The target is a CheW-like domain-containing protein from Novibacillus thermophilus.

Target sequence: MNCMRELTCAVFRLSEDDYALNIEHITEITKPGAFNVLPEMPPYMLGLFRFRHRVVPLIDLKARLGLAERARPSRETGERIIVVNDDGRWIGFKVDAVHDIADVPVTQAVELKKGFRDLNEVIDGVYTVDDRYVVLLKFQAVVDPDQSIDLSNWKEAVGV

The binding site spans several strands and nearby loops. The target's L48, V55, P57 and I91 form a nonpolar surface that continues into a loop carrying L38, P39, M41, P42 and M45. Charged target residues, including E40, R50, R54 and R89, lie around it. The binder is a helical minibinder of 68 residues.

Starting sequence: MDEEAREIRKTIEEFPGAEWWYVAMAGLFYFRENGLMDSEVAREVAERARAKAGSPEQRELLERFLRQ

Modelled complex:
Amino acid sequence: MNCMRELTCAVFRLSEDDYALNIEHITEITKPGAFNVLPEMPPYMLGLFRFRHRVVPLIDLKARLGLAERARPSRETGERIIVVNDDGRWIGFKVDAVHDIADVPVTQAVELKKGFRDLNEVIDGVYTVDDRYVVLLKFQAVVDPDQSIDLSNWKEAVGV
Amino acid sequence: MDEEAREIRKTIEEFPGAEWWYVAMAGLFYFRENGLMDSEVAREVAERARAKAGSPEQRELLERFLRQ
Repeated sequence: MNCMRELTCAVFRLSEDDYALNIEHITEITKPGAFNVLPEMPPYMLGLFRFRHRVVPLIDLKARLGLAERARPSRETGERIIVVNDDGRWIGFKVDAVHDIADVPVTQAVELKKGFRDLNEVIDGVYTVDDRYVVLLKFQAVVDPDQSIDLSNWKEAVGV
Repeated sequence: MDEEAREIRKTIEEFPGAEWWYVAMAGLFYFRENGLMDSEVAREVAERARAKAGSPEQRELLERFLRQ
């Protein structure tokens, strides 16, 4: 039975690869405004920004996921902030681009090679969506400050 | 304005544990960049950040900030 479970996700780019987050956690996707780069913070912390009359912490998601050594205030044309809601607290994730909203077939994960089990602590899985690999993130791991994350090896885990 | 400073304190208080300290520091930099460092709230946040600094690196960052 292959039509059971699809999860509606935002699909976005970090560097050259696609990632997804369950849309249930997303309040809005917006363009980056002005924000201040903060020296000597955690590598992934960019600062605070205003959103809907609130002040929201801004995180460089590429750095948070171990895909870069530290947050960078790069200004690519397609950059977006994905504003998420973690049980009432709002957090902004800066990403390189947002592609679309797509249904991810969560019962059809690409098999991970043995020895990469630790990835399951921070990703739901790797899926094929429109002939592209998409890494579905576990929201709770991404927002947990005590969770260490390094996704730099996920392609090896699926043999690409 | 003091209202904005109180909003930032509220945001900071939404983050538990060790993350509180980093969000508080982000708030202090925001206070300085936006002319809010004279507020009572900014001073309260700075005092709490000093008390809760858990490493030499955290203490050094805060003290460098405060000397500015």

All structures and effects on binding described here come from computation, not from experiments. Each design makes one or more replacements in the running best, which at first is the starting binder.

The first design combines F15→I, G27→Q and R64→H. The binder's F15, in the loop after helix 1, rests against target P57, R89 and I91. G27 in helix 2 grazes target L48, and R64 in helix 4 forms a salt bridge with target E40. The design is predicted to bind worse. It has no reliable bound pose, and the smaller loop side chain, the added bulk and the removed charge could each contribute.

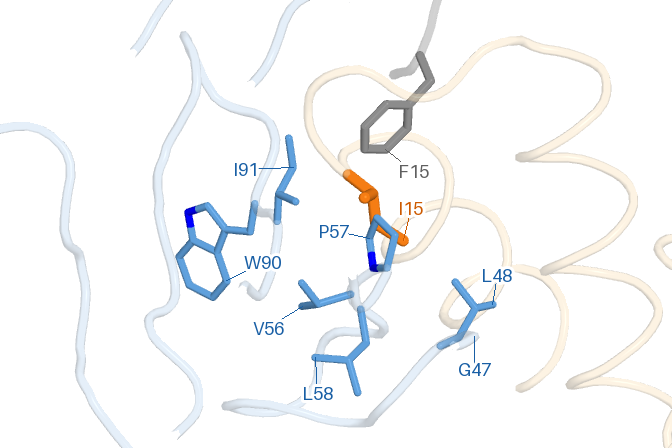
F15→I overlaid on the earlier pose near target P57 and I91, with the old side chain gray, the new one orange and target residues blue. Only one of the repeated predictions is pictured each time, with dashes for its possible hydrogen bonds; only those that persist from model to model count as bonds in the text.

Next come E14→R and A26→I. In helix 1, E14 pairs with target R54 and touches target R89, while A26 in helix 2 sits against target G47 and L48. Predicted binding is worse, and the binder cannot be placed with confidence. Arginine may be repelled by the target's arginines, or isoleucine may overfill alanine's space.

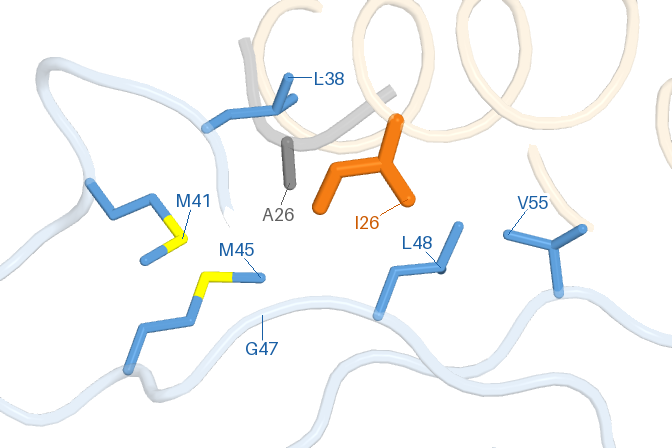
A26→I beside target M45, G47 and L48.

Another design makes T11→V, G27→V and F29→R. T11 in helix 1 hydrogen-bonds to the backbone of target V55, G27 lies just within reach of target L48, and F29 in helix 2 covers target L38 and P39. This combination is predicted to bind worse. No dependable pose emerges, though removing a hydroxyl, enlarging a glycine and putting a charge on a nonpolar patch are all plausible costs.

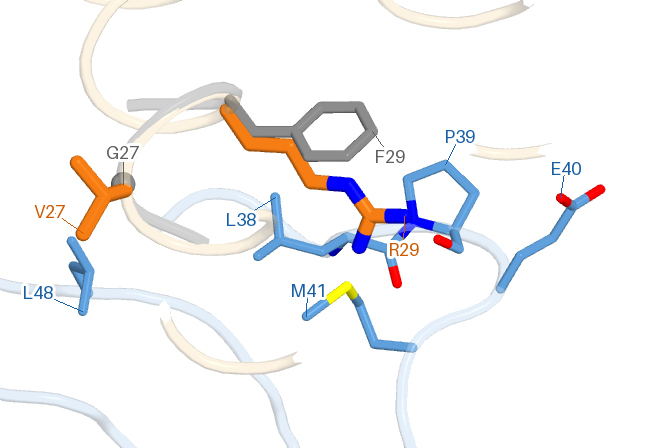
F29→R and G27→V overlaid on the earlier pose near target L38, P39 and L48.

E4→L and L61→I alter opposite ends of the chain. E4 in helix 1 makes a salt bridge with target R50, and L61 in helix 4 touches target E40. The pair is predicted to bind better and becomes the running best. L4 now lies against target R50, I61 keeps its predecessor's contact, and binder Y30 reaches target R50 and V55, although binder E7 loses contacts with target R54. Extra packing may outweigh an exposed salt bridge, but neither replacement can take the credit alone.

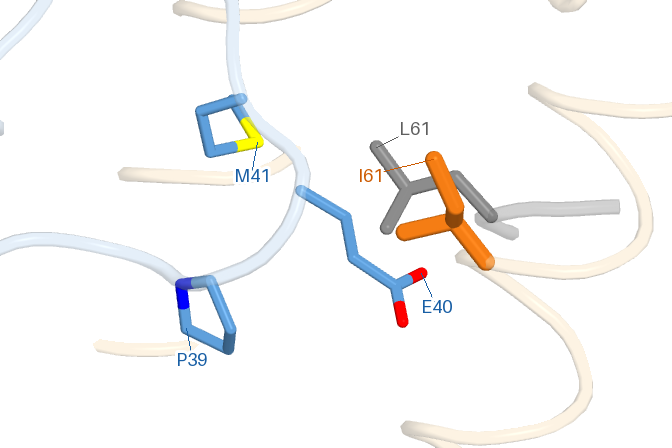
L61→I next to target P39, E40 and M41.

E14→Q changes a glutamate that, in the running best, touches target R89 and hydrogen-bonds to it through the binder's backbone. The model predicts better binding, so Q14 is carried forward. Glutamine makes the same contacts, and binder Y30 slips away from target R50, so the contacts do not explain the gain.

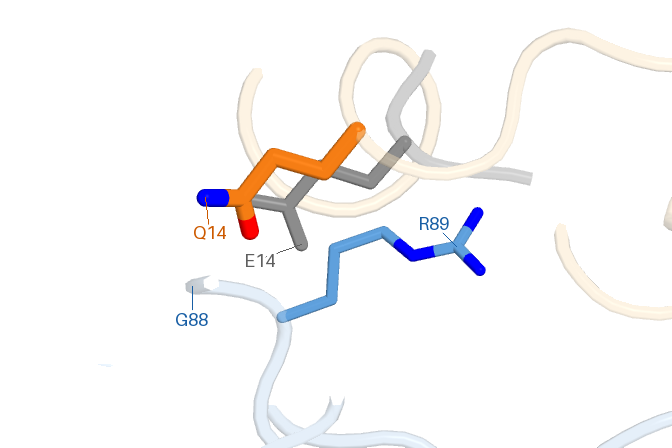
E14→Q beside target G88 and R89.

At the same position, Q14→F puts a ring where glutamine meets target R89. This design is predicted to bind worse. Phenylalanine still touches the arginine, but the backbone hydrogen bond disappears, perhaps because the ring shifts the end of the helix.

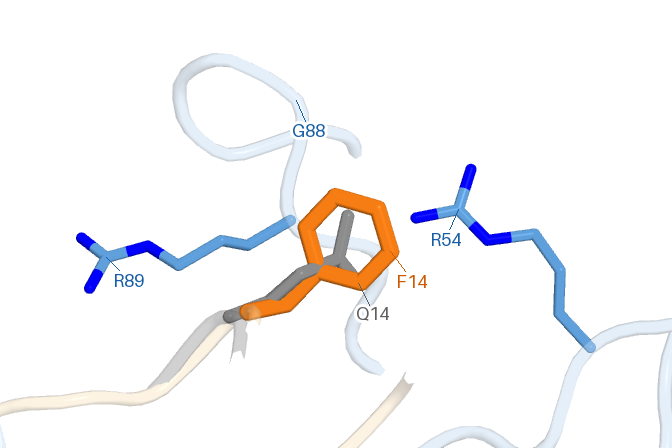
Q14→F with target R54, G88 and R89.

F15→M replaces the ring lying against target P57, R89 and I91. Binding is predicted to be far worse, with no trustworthy pose. Methionine is also nonpolar, which suggests that this spot needs phenylalanine's broad, rigid shape as well as its greasiness.

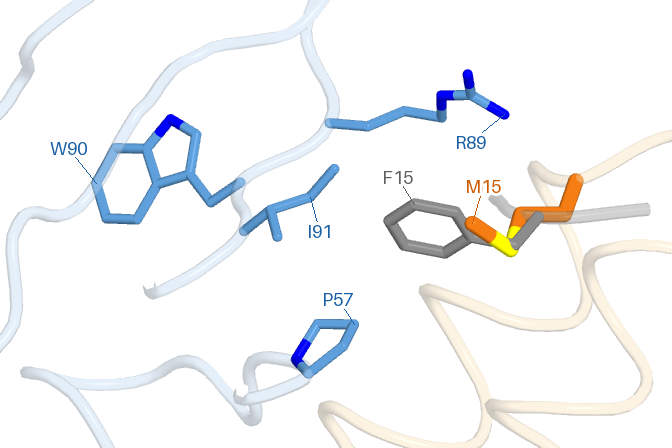
F15→M overlaid on the earlier pose near target P57, R89 and I91.

T11→F exchanges a threonine that hydrogen-bonds to the target's V55 backbone and nestles against target V55 and P57. The result is predicted to bind far worse. Its placement is uncertain, but phenylalanine has no hydroxyl and is probably too large to sit so close to the strand.

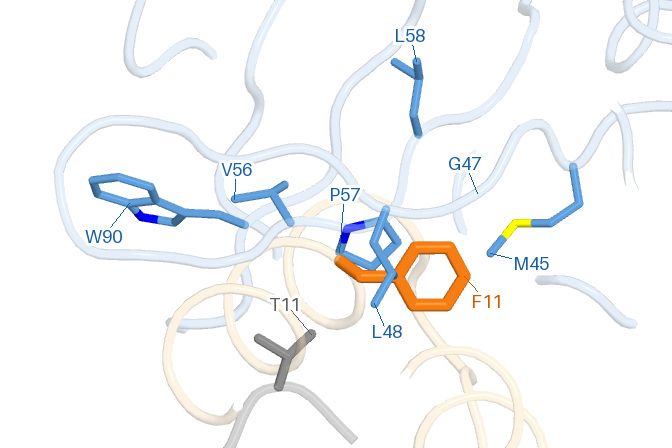
T11→F overlaid on the earlier pose near target L48, V56 and P57.

The next design pairs E19→Q with A26→N. The binder's loop residue E19 touches target P145, and A26 meets target G47 and L48. It is predicted to bind worse. Q19 adds hydrogen bonds to target Y44 and the backbone of target P145, and N26 reaches target M41. However, binder F15 loses target R89 and I91, and binder V23 loses target P57. The new contacts seem to come at the expense of more valuable packing.

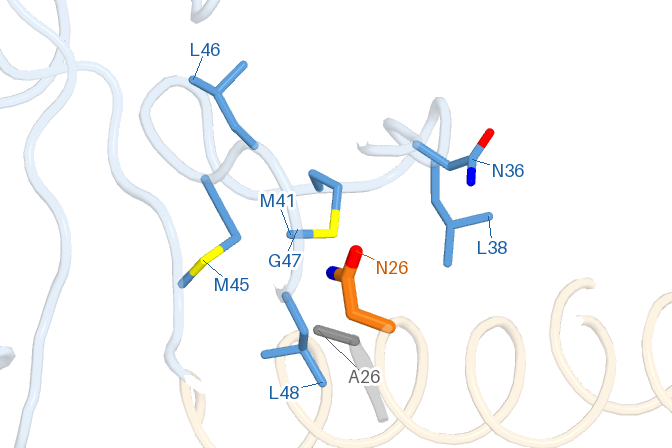
A26→N among target M41, G47 and L48.

E19→K reverses the charge beside target P145, while Y30→R replaces a helix 2 ring resting on target L48 and V55. Together they give far worse predicted binding and no reliable pose. Both add positive charge near target arginines, R89 and R50 respectively, so either could be responsible.

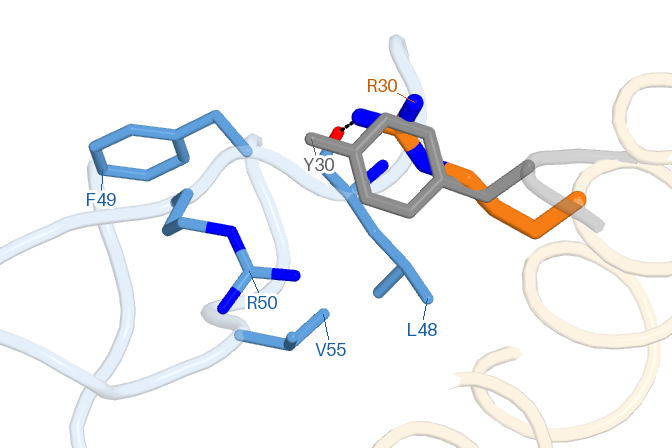
Y30→R near target L48, R50 and V55.

G27→Y adds a large side chain where glycine only brushes target L48. This design is predicted to bind far worse. The model cannot settle on a pose. Glycine's faint contact may mark a place where helix 2 has little room for a side chain.

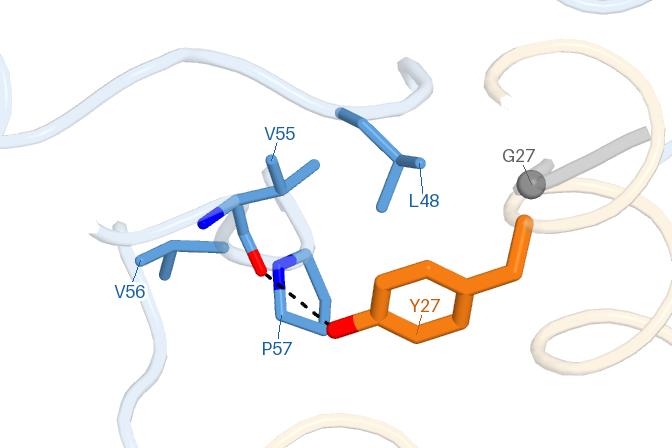
G27→Y with target L48, V55 and P57.

E7→Q, I8→V and F29→Y arrive together. E7 and I8 in helix 1 both touch target V55, and F29 leans on target L38. The trio is predicted to bind better and becomes the running best. Q7 hydrogen-bonds to the backbone of target H53, V8 stays on target V55, and Y29 covers target L38 and P39. The new bond and wider ring contact may both help, though their effects cannot be separated.

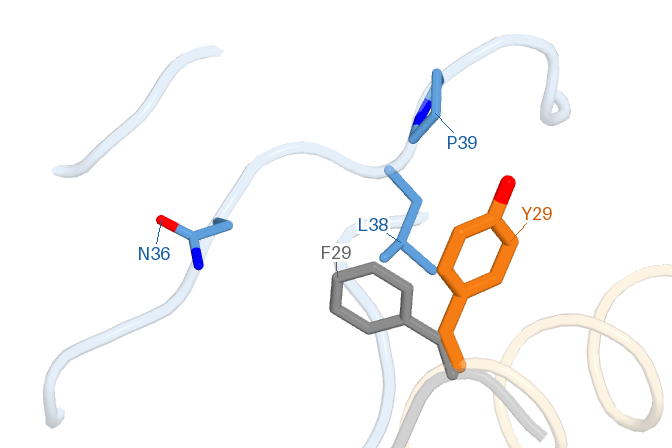
F29→Y beside target N36, L38 and P39.

G27→I tries a branched side chain at the glycine bordering target L48. Predicted binding is far worse, and no convincing pose is found. Glutamine, valine, tyrosine and isoleucine here have all appeared in losing designs, the latter two on their own, which is consistent with a lack of space.

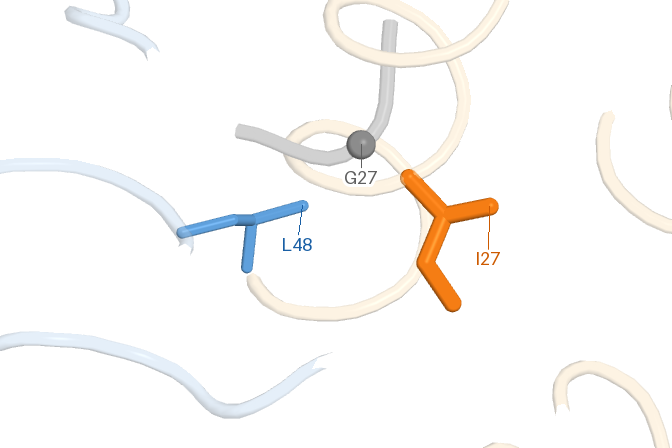
G27→I next to target L48.

T11→S removes a methyl group from the threonine that hydrogen-bonds to target V55 and touches target V55 and P57. The design is predicted to bind far worse. Serine keeps the hydrogen bond but loses the packing, while binder Y29 gains contact with target M41. The hydroxyl alone is apparently not enough, and threonine's methyl probably fills a small gap.

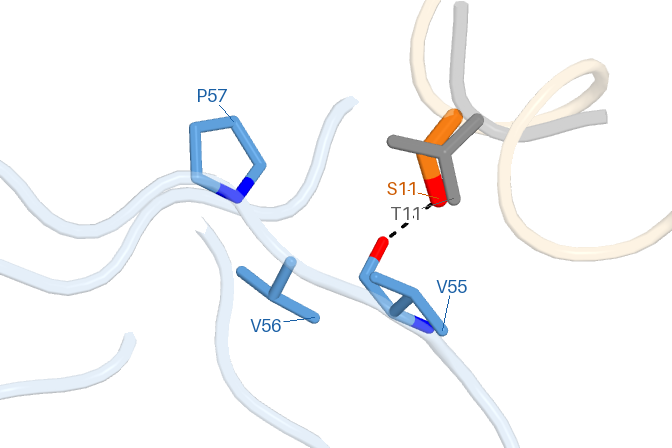
T11→S against target V55, V56 and P57.

T11→S is then combined with M25→L and Y30→H. T11 sits on target V55 and P57, M25 in helix 2 touches target M41, and Y30 touches target L48. This version is also predicted to bind far worse, and it lacks a dependable pose. Serine alone is already costly, so the result says little about the other two replacements.

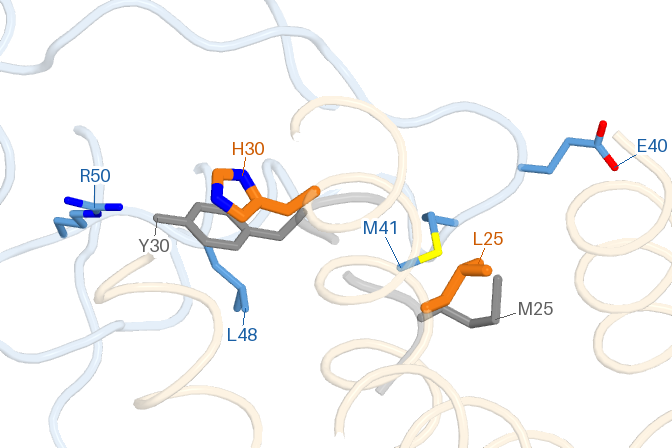
Y30→H and M25→L overlaid on the earlier pose near target M41, L48 and R50.

F31→L changes a helix 2 residue with no lasting contact with the target. The design is predicted to bind far better and takes over as the running best. Leucine makes no steady contact either, but binder Q7 now rests against target H53 and V55, and binder Y29 reaches target M41. The effect is probably indirect, with a smaller side chain letting the binder's helices settle into a better fit.

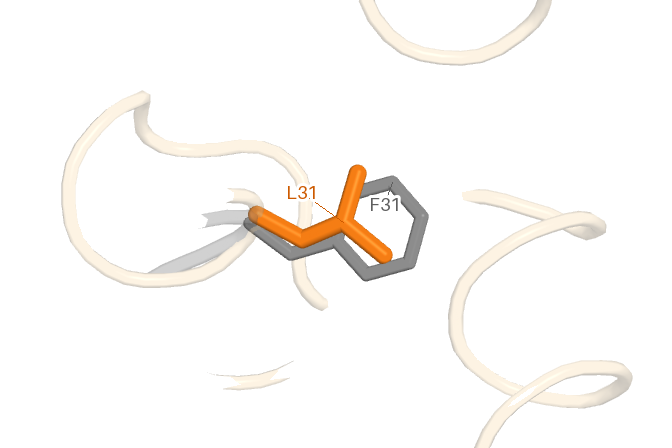
F31→L in the binder, with no target residue close enough to be drawn.

V45→L enlarges a residue in the binder's helix 3, also without steady target contact. The prediction is far worse binding. L45 stays off the target, yet binder Q7 loses its packing against target H53, binder Q14 its backbone hydrogen bond to target R89, and binder W20 its contact with that arginine. Extra bulk within the binder may distort its binding face.

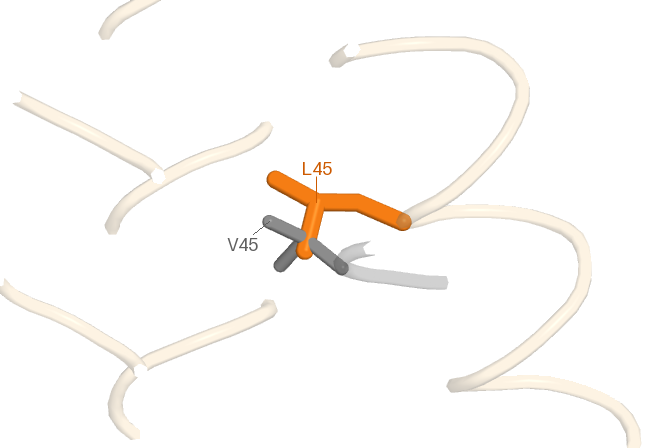
V45→L in the binder, with no target residue near enough to show.

P16→S and Y30→F follow. The binder's loop residue P16 skims target R89, and Y30 lies on target L48 and V55. This pair is predicted to bind worse. S16 has no steady contact, while F30 keeps tyrosine's partners and adds target R50. Binder Q7 and Q14 lose their hydrogen bonds to the backbones of target H53 and G88. A looser loop or the missing tyrosine hydroxyl could be shifting helix 1.

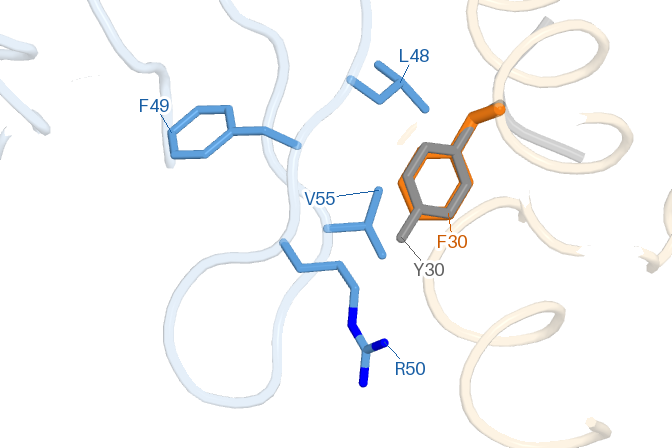
Y30→F near target L48, R50 and V55.

P16→N and I61→V replace the same proline near target R89 and the isoleucine touching target E40. Binding is predicted to be far worse. N16 makes no lasting contact, V61 still touches target E40, and binder E19 gains a salt bridge with target R89. The hydrogen bonds to target H53 and G88 vanish again. That shared loss suggests proline braces the loop, although it is never replaced alone.

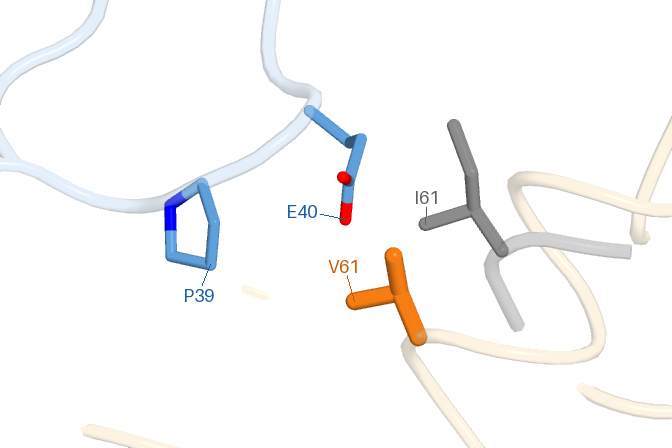
I61→V beside target P39 and E40.

The overall best is the design that introduces F31→L, which also carries E4→L, E7→Q, I8→V, E14→Q, F29→Y and L61→I. It is predicted to bind far better than the starting binder, and its interface is modelled with confidence.

Final sequence: MDELARQVRKTIEQFPGAEWWYVAMAGLYYLRENGLMDSEVAREVAERARAKAGSPEQREILERFLRQ

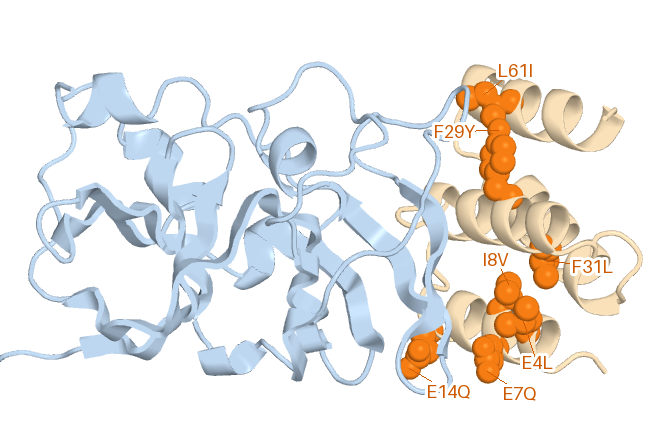
The whole final complex, with the target pale blue, the binder pale orange and the side chains that differ from the start as orange spheres.

For this target, the predictions favor a close fit to the nonpolar strand surface. The clearest requirements in the binder are threonine at 11, which both hydrogen-bonds and packs at target V55, phenylalanine at 15 against target P57, R89 and I91, and glycine at 27 beside target L48. Combined replacements give weaker support for a small residue at binder position 26 and aromatic rings at 29 and 30, covering target L38, P39, M41, L48 and V55.

Around that core, the favored binder has glutamines at 7 and 14 that hydrogen-bond to the target's backbone, leucine at 4 against target R50, and I61 and R64 meeting target E40. Away from the main contacts, it has leucine at 31 and valine at 45, and probably benefits from proline at 16. The predictions argue against added bulk at binder positions 11, 27 and 45, against trimming threonine to serine at 11 and, more tentatively, against positive charges near the target's arginines or new polar contacts that cost nonpolar packing.